A binder for this site on the [ribosomal protein bS18]-alanine N-acetyltransferase of an Oscillospiraceae bacterium faces a mixed chemical problem. Aromatic and aliphatic side chains lie among hydroxyls, amides and charges, spread over strands, loops and a helix. The binder must cover the greasy patches without depriving the polar groups of hydrogen-bond partners.

The target sequence is: MALFRTGRCGRVTVERLREEHLAGVADIEKACFSEPWSESALRLLLTDTALGFVALADDGSVASYVGMMTVADEGQITNVATHPDFQRQGYGSAALDGLLAFAAQNGIAEIFLEVRRSNEAARALYTSRGFESVGERKAFYRFPTEDAVIMKKCI

The starting design, a 66-residue minibinder that meets the target with two helices, is: MKFSYLTPAIIVKALKKYAKRVIKKRGSNEEIKKFVEALKDLAEKMRGEDAEEIKKIAKELEKHIQ

Backbone model:
Amino acid sequence: MALFRTGRCGRVTVERLREEHLAGVADIEKACFSEPWSESALRLLLTDTALGFVALADDGSVASYVGMMTVADEGQITNVATHPDFQRQGYGSAALDGLLAFAAQNGIAEIFLEVRRSNEAARALYTSRGFESVGERKAFYRFPTEDAVIMKKCI
Amino acid sequence: MKFSYLTPAIIVKALKKYAKRVIKKRGSNEEIKKFVEALKDLAEKMRGEDAEEIKKIAKELEKHIQ
């Protein structure tokens, strides 16, 4: 059974994360985060206890991605990021929606994530998808130092 | 209500589960070395107990390199 999604979430192509996408994901990491995951660390999202989705631009480049690690019926989203050149065009929400649809069909009951307290746009997106704040982690982020909000979605 | 148990264990549990599978199937030296490198790189991005647990997983895997 094929587990990846190739399709249109609105006008956007969304696929399961594969080896061929890792270089583009690493570029997004470098563009978006002060402490980017290395391509080596990103390979952990290809293991059988993880899953990832990418949203592709029309030219096939990786515009956005989401990764999650799973055990039993729980998931932890590790990163959600959209390349600066593609922000605010629906790529991030498309990747997230692909992951959430897959999770709902594959026995995941709860999903957690952390997000910078100050990231109002991301928090609004997560709230709109049914995530709720359930806690905080003090000084979780660096450069600059900032608390994380912990959010949870029940599926 | 306990904040400390809400999130950190899922990542560590997932990595432990995968590591156990690699050891059980007697993964090749190359597969183990790549996974160890990935774990060490991830641990550098993690904080506190999670980082330490990921380092422990890497050390356990290294015992299985010939």

All structures and outcomes here are computed, with each verdict resting on a predicted interface and none on an experiment. Every variant is built from the running best and compared with it. Changes are always made in the binder, and target residues are identified as such.

## Variant 1: the second helix and its loop

The changes are Glu37→Val, Lys45→Gln and Arg47→Asn. Glu37 rests on target Ser40, Lys45 lies against target Trp37 and hydrogen-bonds to the target's Pro36 backbone, and Arg47 sits near the like charge of target Arg142.

This variant is expected to reduce affinity and is set aside. Asn47 hydrogen-bonds to target Ala139, Phe140 and Arg142, and Gln45 packs against target Glu35 and Trp37. However, the bond to target Pro36 disappears, as does the one from binder Thr7 to target Glu114. These losses may outweigh the relief of charge repulsion.

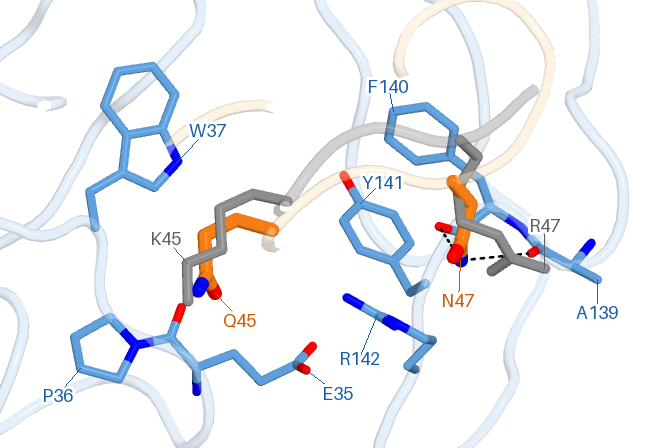
Lys45→Gln and Arg47→Asn near target Glu35, Trp37 and Arg142, with old side chains gray, new ones orange and target residues blue. Only one of the repeated predictions is pictured each time, with dashes for its possible hydrogen bonds; the description keeps to bonds found in a majority of the models.

## Variant 2: both ends of the first helix

Leu6→Val, Pro8→Tyr and Arg21→Lys alter a contact with target Val134, a glancing one with target Arg137 and a salt bridge to target Asp48, respectively.

Predicted affinity is essentially unchanged, so the starting design stays. Val6 meets target Phe112 and Tyr8 lies against target Arg137 and Phe140, while Lys21 gives up the salt bridge. Gains and losses may simply cancel.

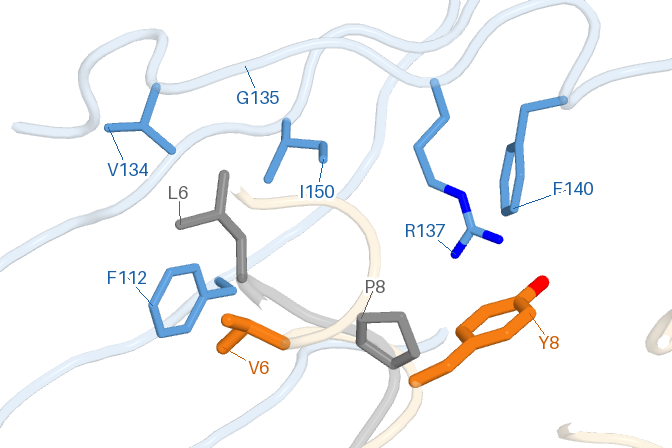
Leu6→Val and Pro8→Tyr beside target Phe112, Val134, Arg137 and Phe140.

## Variant 3: positions 6, 8 and 13

Next come Leu6→Ile, Pro8→Gly and Lys13→Thr. Leu6 packs against target Val134, Pro8 grazes target Arg137, and Lys13 leans on target Val71.

No appreciable shift in affinity is expected, and the changes are not kept. Ile6 moves to target Phe112, Gly8 has no lasting partner, and Thr13 still reaches target Val71. These positions appear fairly tolerant.

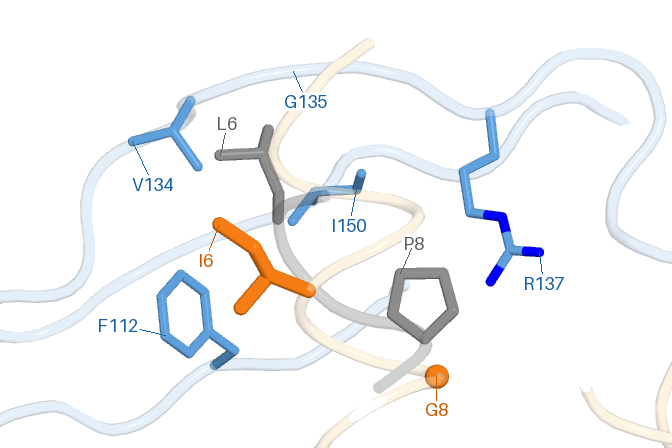
Leu6→Ile and Pro8→Gly near target Phe112, Val134 and Arg137.

## Variant 4: a phenylalanine and two leucines

This variant combines Phe3→Tyr, Leu39→Asn and Leu42→Arg. Phe3 only brushes target Glu136 and Leu39 target Leu44, whereas Leu42 packs against target Trp37 and Leu44.

Affinity is expected to fall sharply, and no reliable binding arrangement emerges. A plausible cause is the charge that Arg42 brings to a hydrophobic patch, although the other changes may contribute.

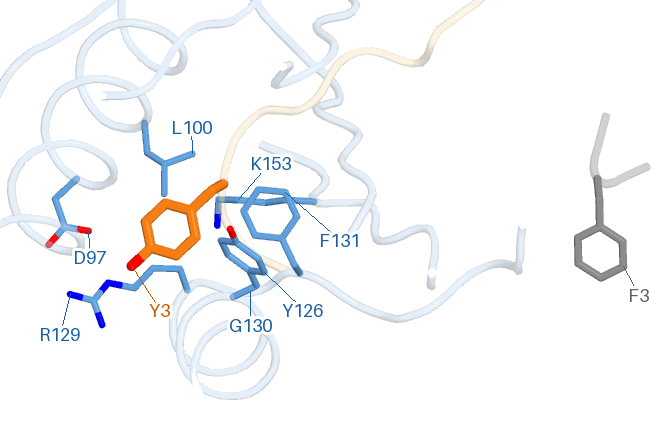
Phe3→Tyr, with the variant superimposed on the earlier pose and target Tyr126, Arg129 and Phe131 among the residues drawn.

## Variant 5: opposite the target's helix

Ala38→Lys and Asp41→Glu are made with Arg47→Lys. Ala38 packs against target Leu44 and forms a backbone hydrogen bond with target Ser40. Asp41 hydrogen-bonds to target Ser38, and Arg47 adjoins target Arg142.

The set is expected to reduce affinity greatly, leaving the complex without a dependable pose. Alanine lets helices approach closely, so a long lysine may find no room here.

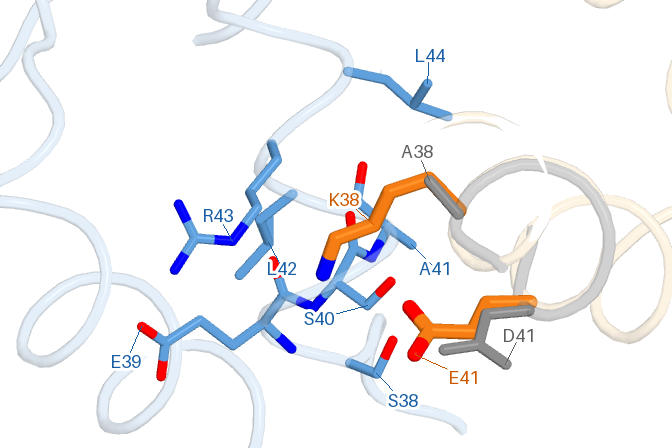
Ala38→Lys and Asp41→Glu, overlaid on the earlier pose near target Ser38, Ser40 and Leu44.

## Variant 6: a ring at position 11

Ile11→Phe accompanies Glu37→Gly and Glu44→Lys. Ile11 sits on target Met69, Gln76 and Thr78, Glu37 touches target Ser40, and Glu44 skims target Arg142.

A large drop in affinity is predicted. Phe11 keeps the isoleucine's partners and adds target Trp37, and Lys44 makes a backbone hydrogen bond with target Arg142. Yet binder Leu15 leaves target Met69, and binder Ala38 loses its bond to target Ser40. The ring may disturb neighboring packing, while glycine may loosen the second helix.

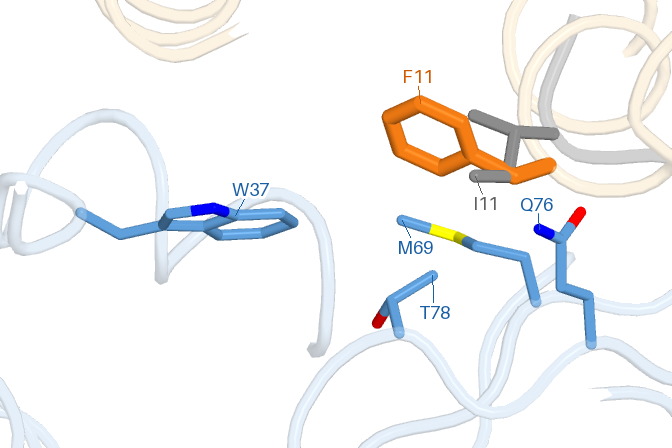
Ile11→Phe among target Trp37, Met69, Gln76 and Thr78.

## Variant 7: two arginines and a histidine

Here the changes are Leu6→Arg, Lys25→Arg and Lys45→His. Leu6 contacts target Val134, Lys25 has no regular partner, and Lys45 engages the target's Pro36 backbone and Trp37 ring.

The combination is expected to enhance affinity, and all three changes pass into the running best. His45 packs against target Glu35 and Trp37 and hydrogen-bonds to the backbone of the former. Binder Pro8 now meets target Phe112, while neither arginine holds a steady contact. Histidine may help by offering both a flat ring and a hydrogen bond, but its effect is not isolated.

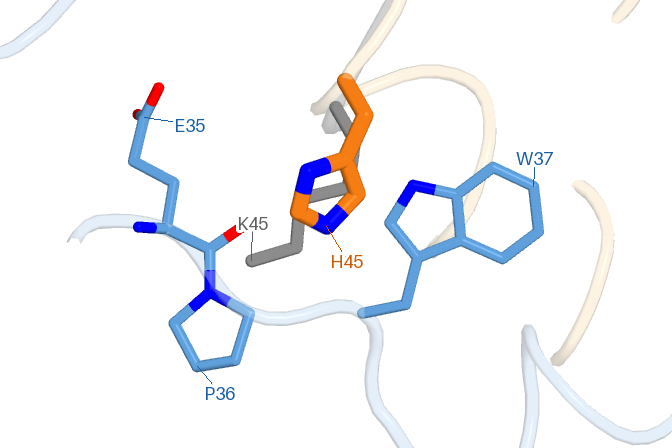
Lys45→His beside target Glu35, Pro36 and Trp37.

## Variant 8: along the first helix

Thr7→Ser, Ile11→Leu and Lys13→Val follow. In the running best, Thr7 touches target Phe112, Ile11 spans target Met69, Gln76 and Thr78, and Lys13 meets target Val71.

This variant is expected to reduce affinity substantially. Val13 preserves its contact, but Ser7 has none that persists. Leu11 packs only against target Met69, with a backbone hydrogen bond to target Gln76. Removing a methyl group and moving a branch point probably spoil the fit against the strands.

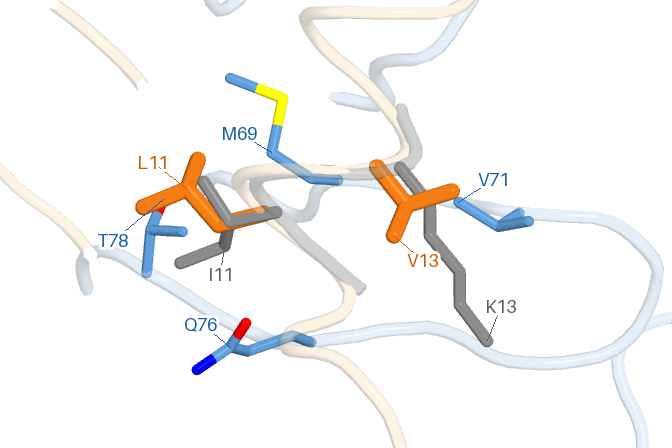
Ile11→Leu and Lys13→Val over target Met69, Val71, Gln76 and Thr78.

## Variant 9: two alanines and an aspartate

Ala14→Val, Ala38→Gln and Asp41→Lys affect residues hydrogen-bonded to target Thr49, Ser40 and Ser38, respectively, the first two through backbone bonds.

The model predicts much weaker binding and cannot place the binder with confidence. Both alanine replacements add bulk at close approaches, and lysine cannot accept a hydrogen bond as aspartate does. Any of these could be responsible.

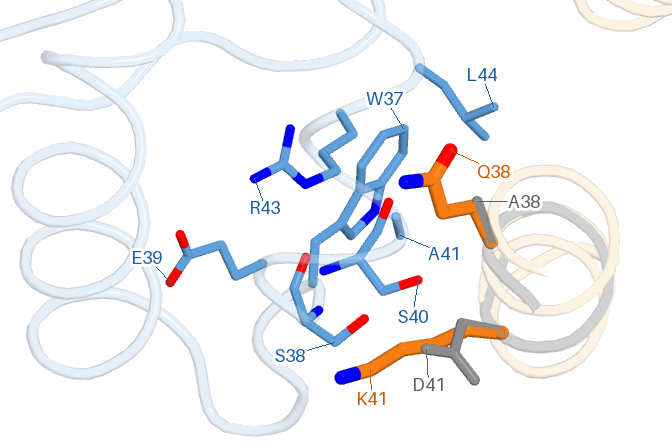
Ala38→Gln and Asp41→Lys, mapped onto the earlier pose beside target Ser38, Ser40 and Leu44.

## Variant 10: two glutamates and a glycine

The changes are Arg6→Glu, Pro8→Glu and Ala14→Gly. Arg6 has no stable contact, Pro8 packs against target Phe112, and Ala14 bonds to target Thr49.

Together they are expected to reduce affinity markedly. Glu6 forms a salt bridge with target Arg137, but Glu8 finds no partner and Gly14 loses the hydrogen bond. The binder shifts, and its Thr7 and Ile10 leave target Phe112. Alanine's methyl group may help both to stiffen and to seat the helix.

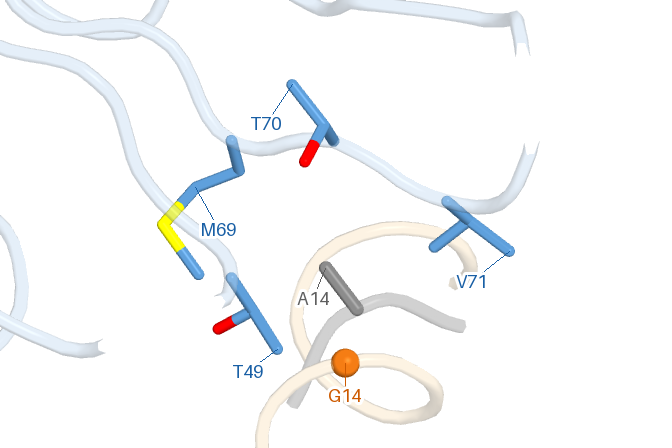
Ala14→Gly near target Thr49, Met69 and Val71.

## Variant 11: positions 2, 10 and 15

Lys2→Arg joins Ile10→Glu and Leu15→Val. Lys2 grazes target Lys138. Ile10 covers target Thr70, Val71, Glu74, Gly75, Gln76 and Phe112, and Leu15 bridges target Leu44 and Met69.

Expected affinity falls steeply, with no well-defined complex. Glu10 would bring a carboxylate into a packed site beside target Glu74, and valine may be too short to replace Leu15.

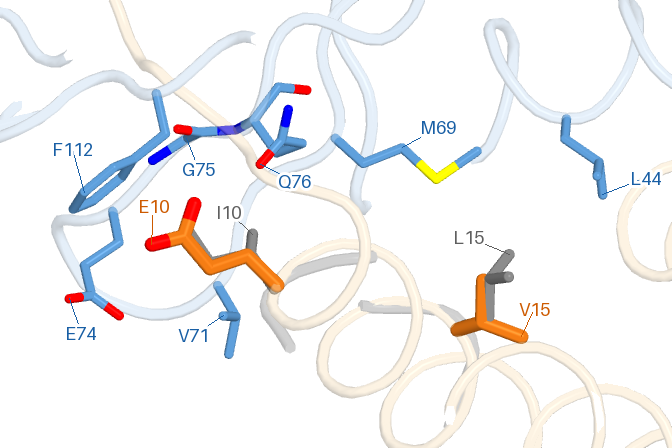
Ile10→Glu and Leu15→Val, placed on the earlier pose near target Leu44, Met69, Glu74 and Phe112.

## Variant 12: positions 5, 10 and 13

This variant carries Tyr5→Leu, Ile10→Ser and Lys13→Met. Tyr5 lightly touches target Glu136 and Ile150, Ile10 lies across the target's strands around Gln76, and Lys13 contacts target Val71.

Again a severe loss of affinity is expected, and the binder's placement is uncertain. Serine removes most of Ile10's nonpolar surface, a likelier explanation than the change at the apparently tolerant position 13.

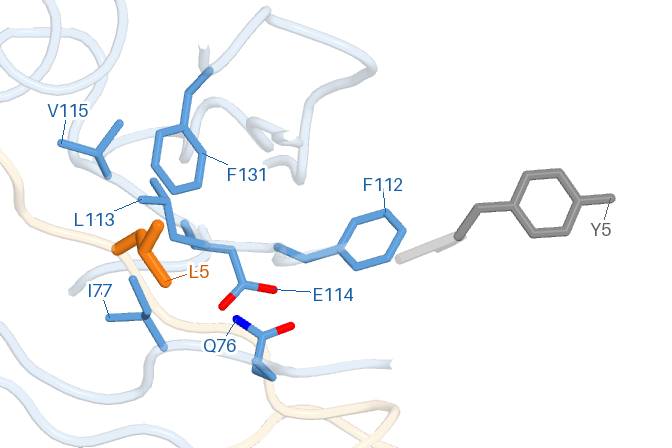
Tyr5→Leu, with the variant aligned to the earlier pose and target Gln76, Phe112 and Glu114 drawn.

## Variant 13: the adjacent isoleucines

Ile10→Leu and Ile11→Val are combined with Leu39→Gln. The isoleucines together cover a target surface that includes Met69, Gln76, Thr78 and Phe112, while Leu39 just reaches target Leu44.

These changes are expected to reduce affinity. Leu10 loses target Thr70 and Phe112, Val11 retains only target Met69, and Gln39 remains marginal. The strands seem to select for shape as well as hydrophobicity.

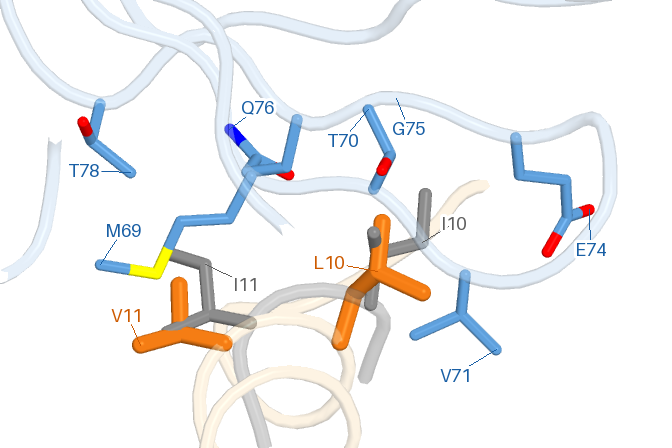
Ile10→Leu and Ile11→Val against target Met69, Val71, Gln76 and Thr78.

## Variant 14: positions 6, 18 and 41

The changes are Arg6→Gln, Tyr18→Arg and Asp41→Glu. Arg6 lacks a steady partner, Tyr18 lies on target Thr47 and Asp48, and Asp41 bonds to target Ser38.

The prediction is a large reduction in affinity. Gln6 stays free, Arg18 gains a salt bridge to target Asp48, and Glu41 keeps its hydrogen bond, so the local contacts do not explain it. Elsewhere, binder Leu15 parts from target Leu44 and binder Ala38 loses its bond to target Ser40, suggesting poorer seating.

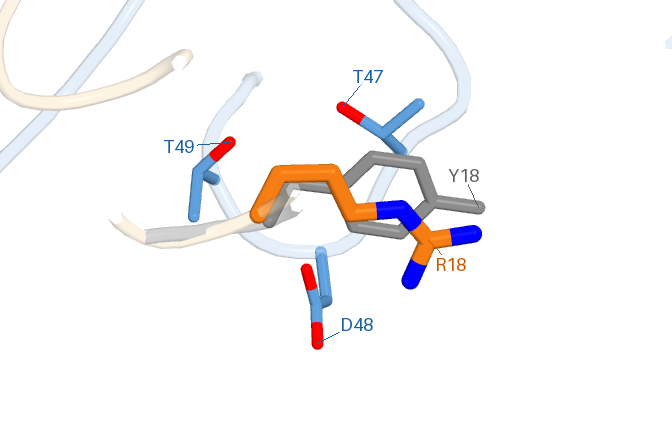
Tyr18→Arg beside target Thr47, Asp48 and Thr49.

## Variant 15: positions 5, 14 and 15

Tyr5→Phe is tried with Ala14→Val and Leu15→Lys. Tyr5 skirts target Glu136 and Ile150, Ala14 bonds to target Thr49, and Leu15 packs against target Leu44 and Met69.

Affinity is expected to be far lower, and no convincing pose is found. Lys15 would put a charge between nonpolar side chains, and Val14 may again crowd its site.

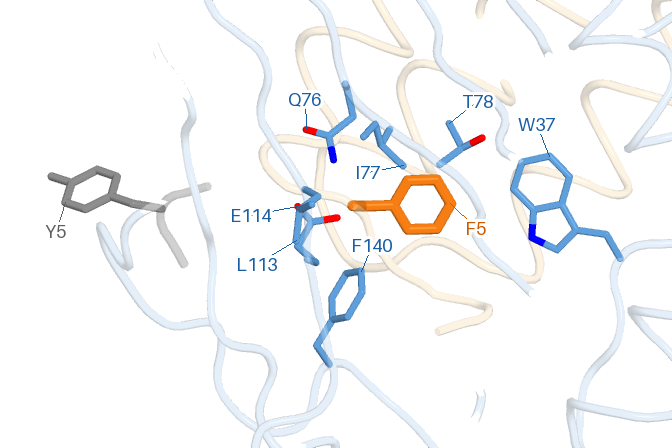
Tyr5→Phe, superimposed on the earlier pose, with target Trp37, Gln76, Glu114 and Phe140 drawn.

## Variant 16: tyrosine, threonine and histidine

Arg6→Tyr, Ala14→Thr and Arg47→His come next. Arg6 has no fixed contact and Ala14 bonds to target Thr49. Arg47 now hydrogen-bonds to the target's Ala139 backbone, near target Arg142.

This set is expected to reduce affinity considerably. Tyr6 reaches target Phe112 and Ile150, and Thr14 keeps its bond while adding target Met69, Thr70 and Val71. His47 loses its hydrogen bond, however, and the binder shifts, drawing its Thr7 and Pro8 off target Phe112. The added bulk may displace the helix.

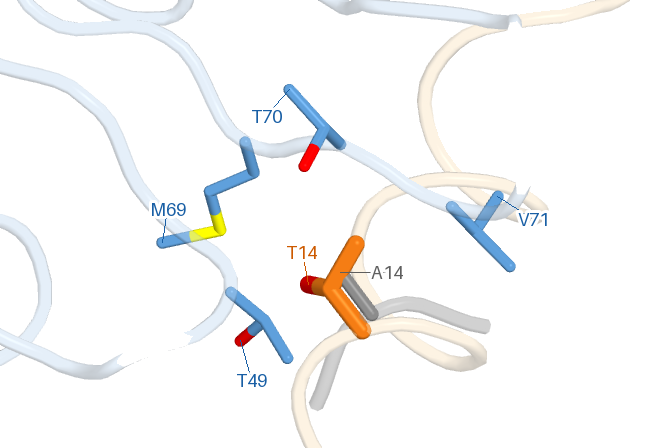
Ala14→Thr among target Thr49, Met69, Thr70 and Val71.

## Variant 17: exchanging large and small

Ala38→Leu and Leu42→Ala are joined by Glu44→Asp. Ala38 sits against target Ser40 and Leu44, Leu42 against target Trp37 and Leu44, and Glu44 at the fringe of target Arg142.

Predicted affinity drops sharply, and the docking becomes unreliable. The exchange probably overfills one site while leaving a gap beside the target's tryptophan.

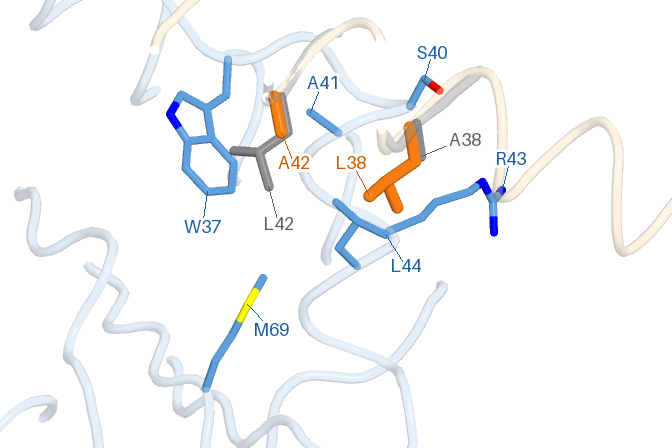
Ala38→Leu and Leu42→Ala, overlaid on the earlier pose near target Trp37, Ser40 and Leu44.

## Variant 18: two amides and a histidine

The changes are Ala14→Asn, Arg21→His and Glu44→Gln. Ala14 bonds to target Thr49, Arg21 pairs with target Asp48, and Glu44 brushes target Arg142.

A large loss of affinity is expected. Asn14 hydrogen-bonds to target Thr49 and Thr70, but His21 loses the salt bridge and Gln44 makes no lasting contact. The binder moves much as it does with Thr14, suggesting that extra hydrogen bonds cannot offset a poor fit at position 14.

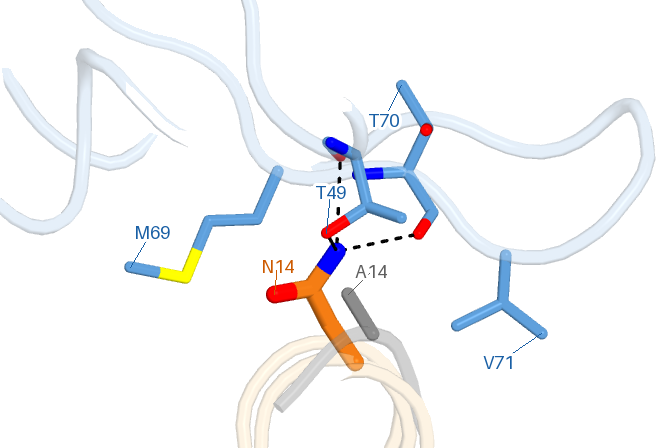
Ala14→Asn near target Thr49, Met69 and Thr70.

## Variant 19: positions 2, 8 and 38

Lys2→Pro, Pro8→Gln and Ala38→Gly are made together. Lys2 grazes target Lys138, Pro8 packs against target Phe112, and Ala38 contacts target Ser40 and Leu44.

The variant is expected to enhance affinity and becomes the running best. Pro2 and Gly38 touch the target only lightly, and Gln8 has no steady partner. The binder resettles, losing some packing at its Thr7 and Ile10, but its Phe3 now meets target Trp37 and Thr78 and its Ser4 bonds to target Glu114. Relocating proline may reshape the N-terminus, and glycine may permit a closer approach, though neither is tested alone.

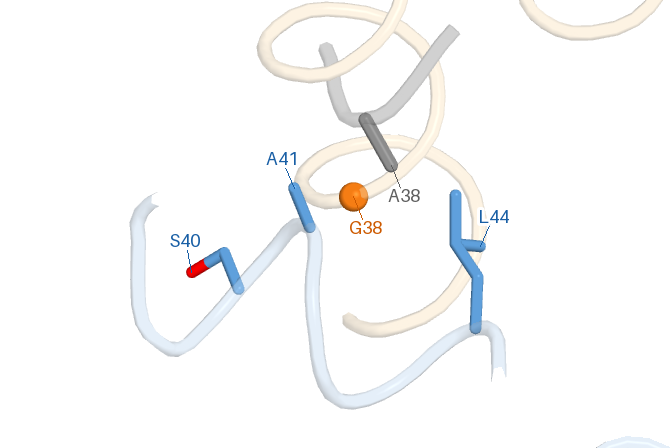
Ala38→Gly opposite target Ser40, Ala41 and Leu44.

## What the target asks of a binder

The best design overall carries Lys2→Pro, Leu6→Arg, Pro8→Gln, Lys25→Arg, Ala38→Gly and Lys45→His. Its interface is predicted with confidence, and its expected affinity is far above that of the start.

Its sequence is: MPFSYRTQAIIVKALKKYAKRVIKRRGSNEEIKKFVEGLKDLAEHMRGEDAEEIKKIAKELEKHIQ

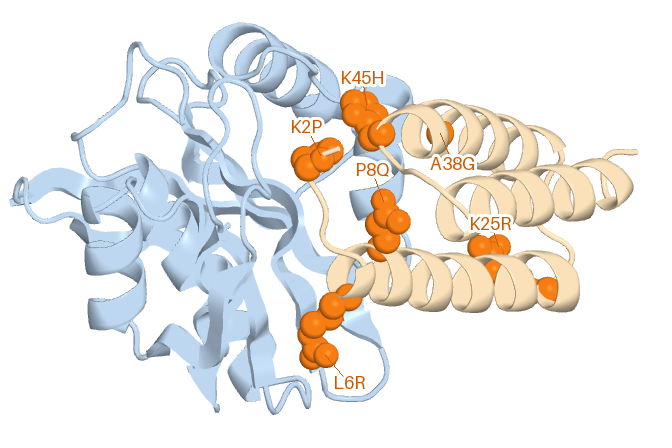
The final complex, with the target pale blue, the binder pale orange and side chains that differ from the start shown as orange spheres.

Because changes come in groups, preferences at single positions remain inferences. The predictions favor a closely fitted hydrophobic center: binder Ile10 and Ile11 on the target's strands, Leu15 across target Leu44 and Met69, and Leu42 against target Trp37 and Leu44. Binder Phe3 and His45 add rings beside the same tryptophan. Small residues are favored where the helices come close, with alanine at binder position 14 and glycine or alanine at 38.

Around this center, the modelled interface uses well-placed polar groups. Binder Ser4 and Thr7 bond to target Glu114, and binder Asp41 to target Ser38. Binder Arg6 and Arg21 pair with target Glu74 and Asp48, and binder Tyr18 covers target Thr47 and Asp48. Binder positions 6, 8 and 13 appear the most adaptable.

The predictions disfavor bulk at binder positions 14 and 38, charged or shortened side chains at 10, 15 and 42, and even conservative replacement of the two central isoleucines. They also disfavor adding a salt bridge or hydrogen bond at the expense of the packing that seats the helices.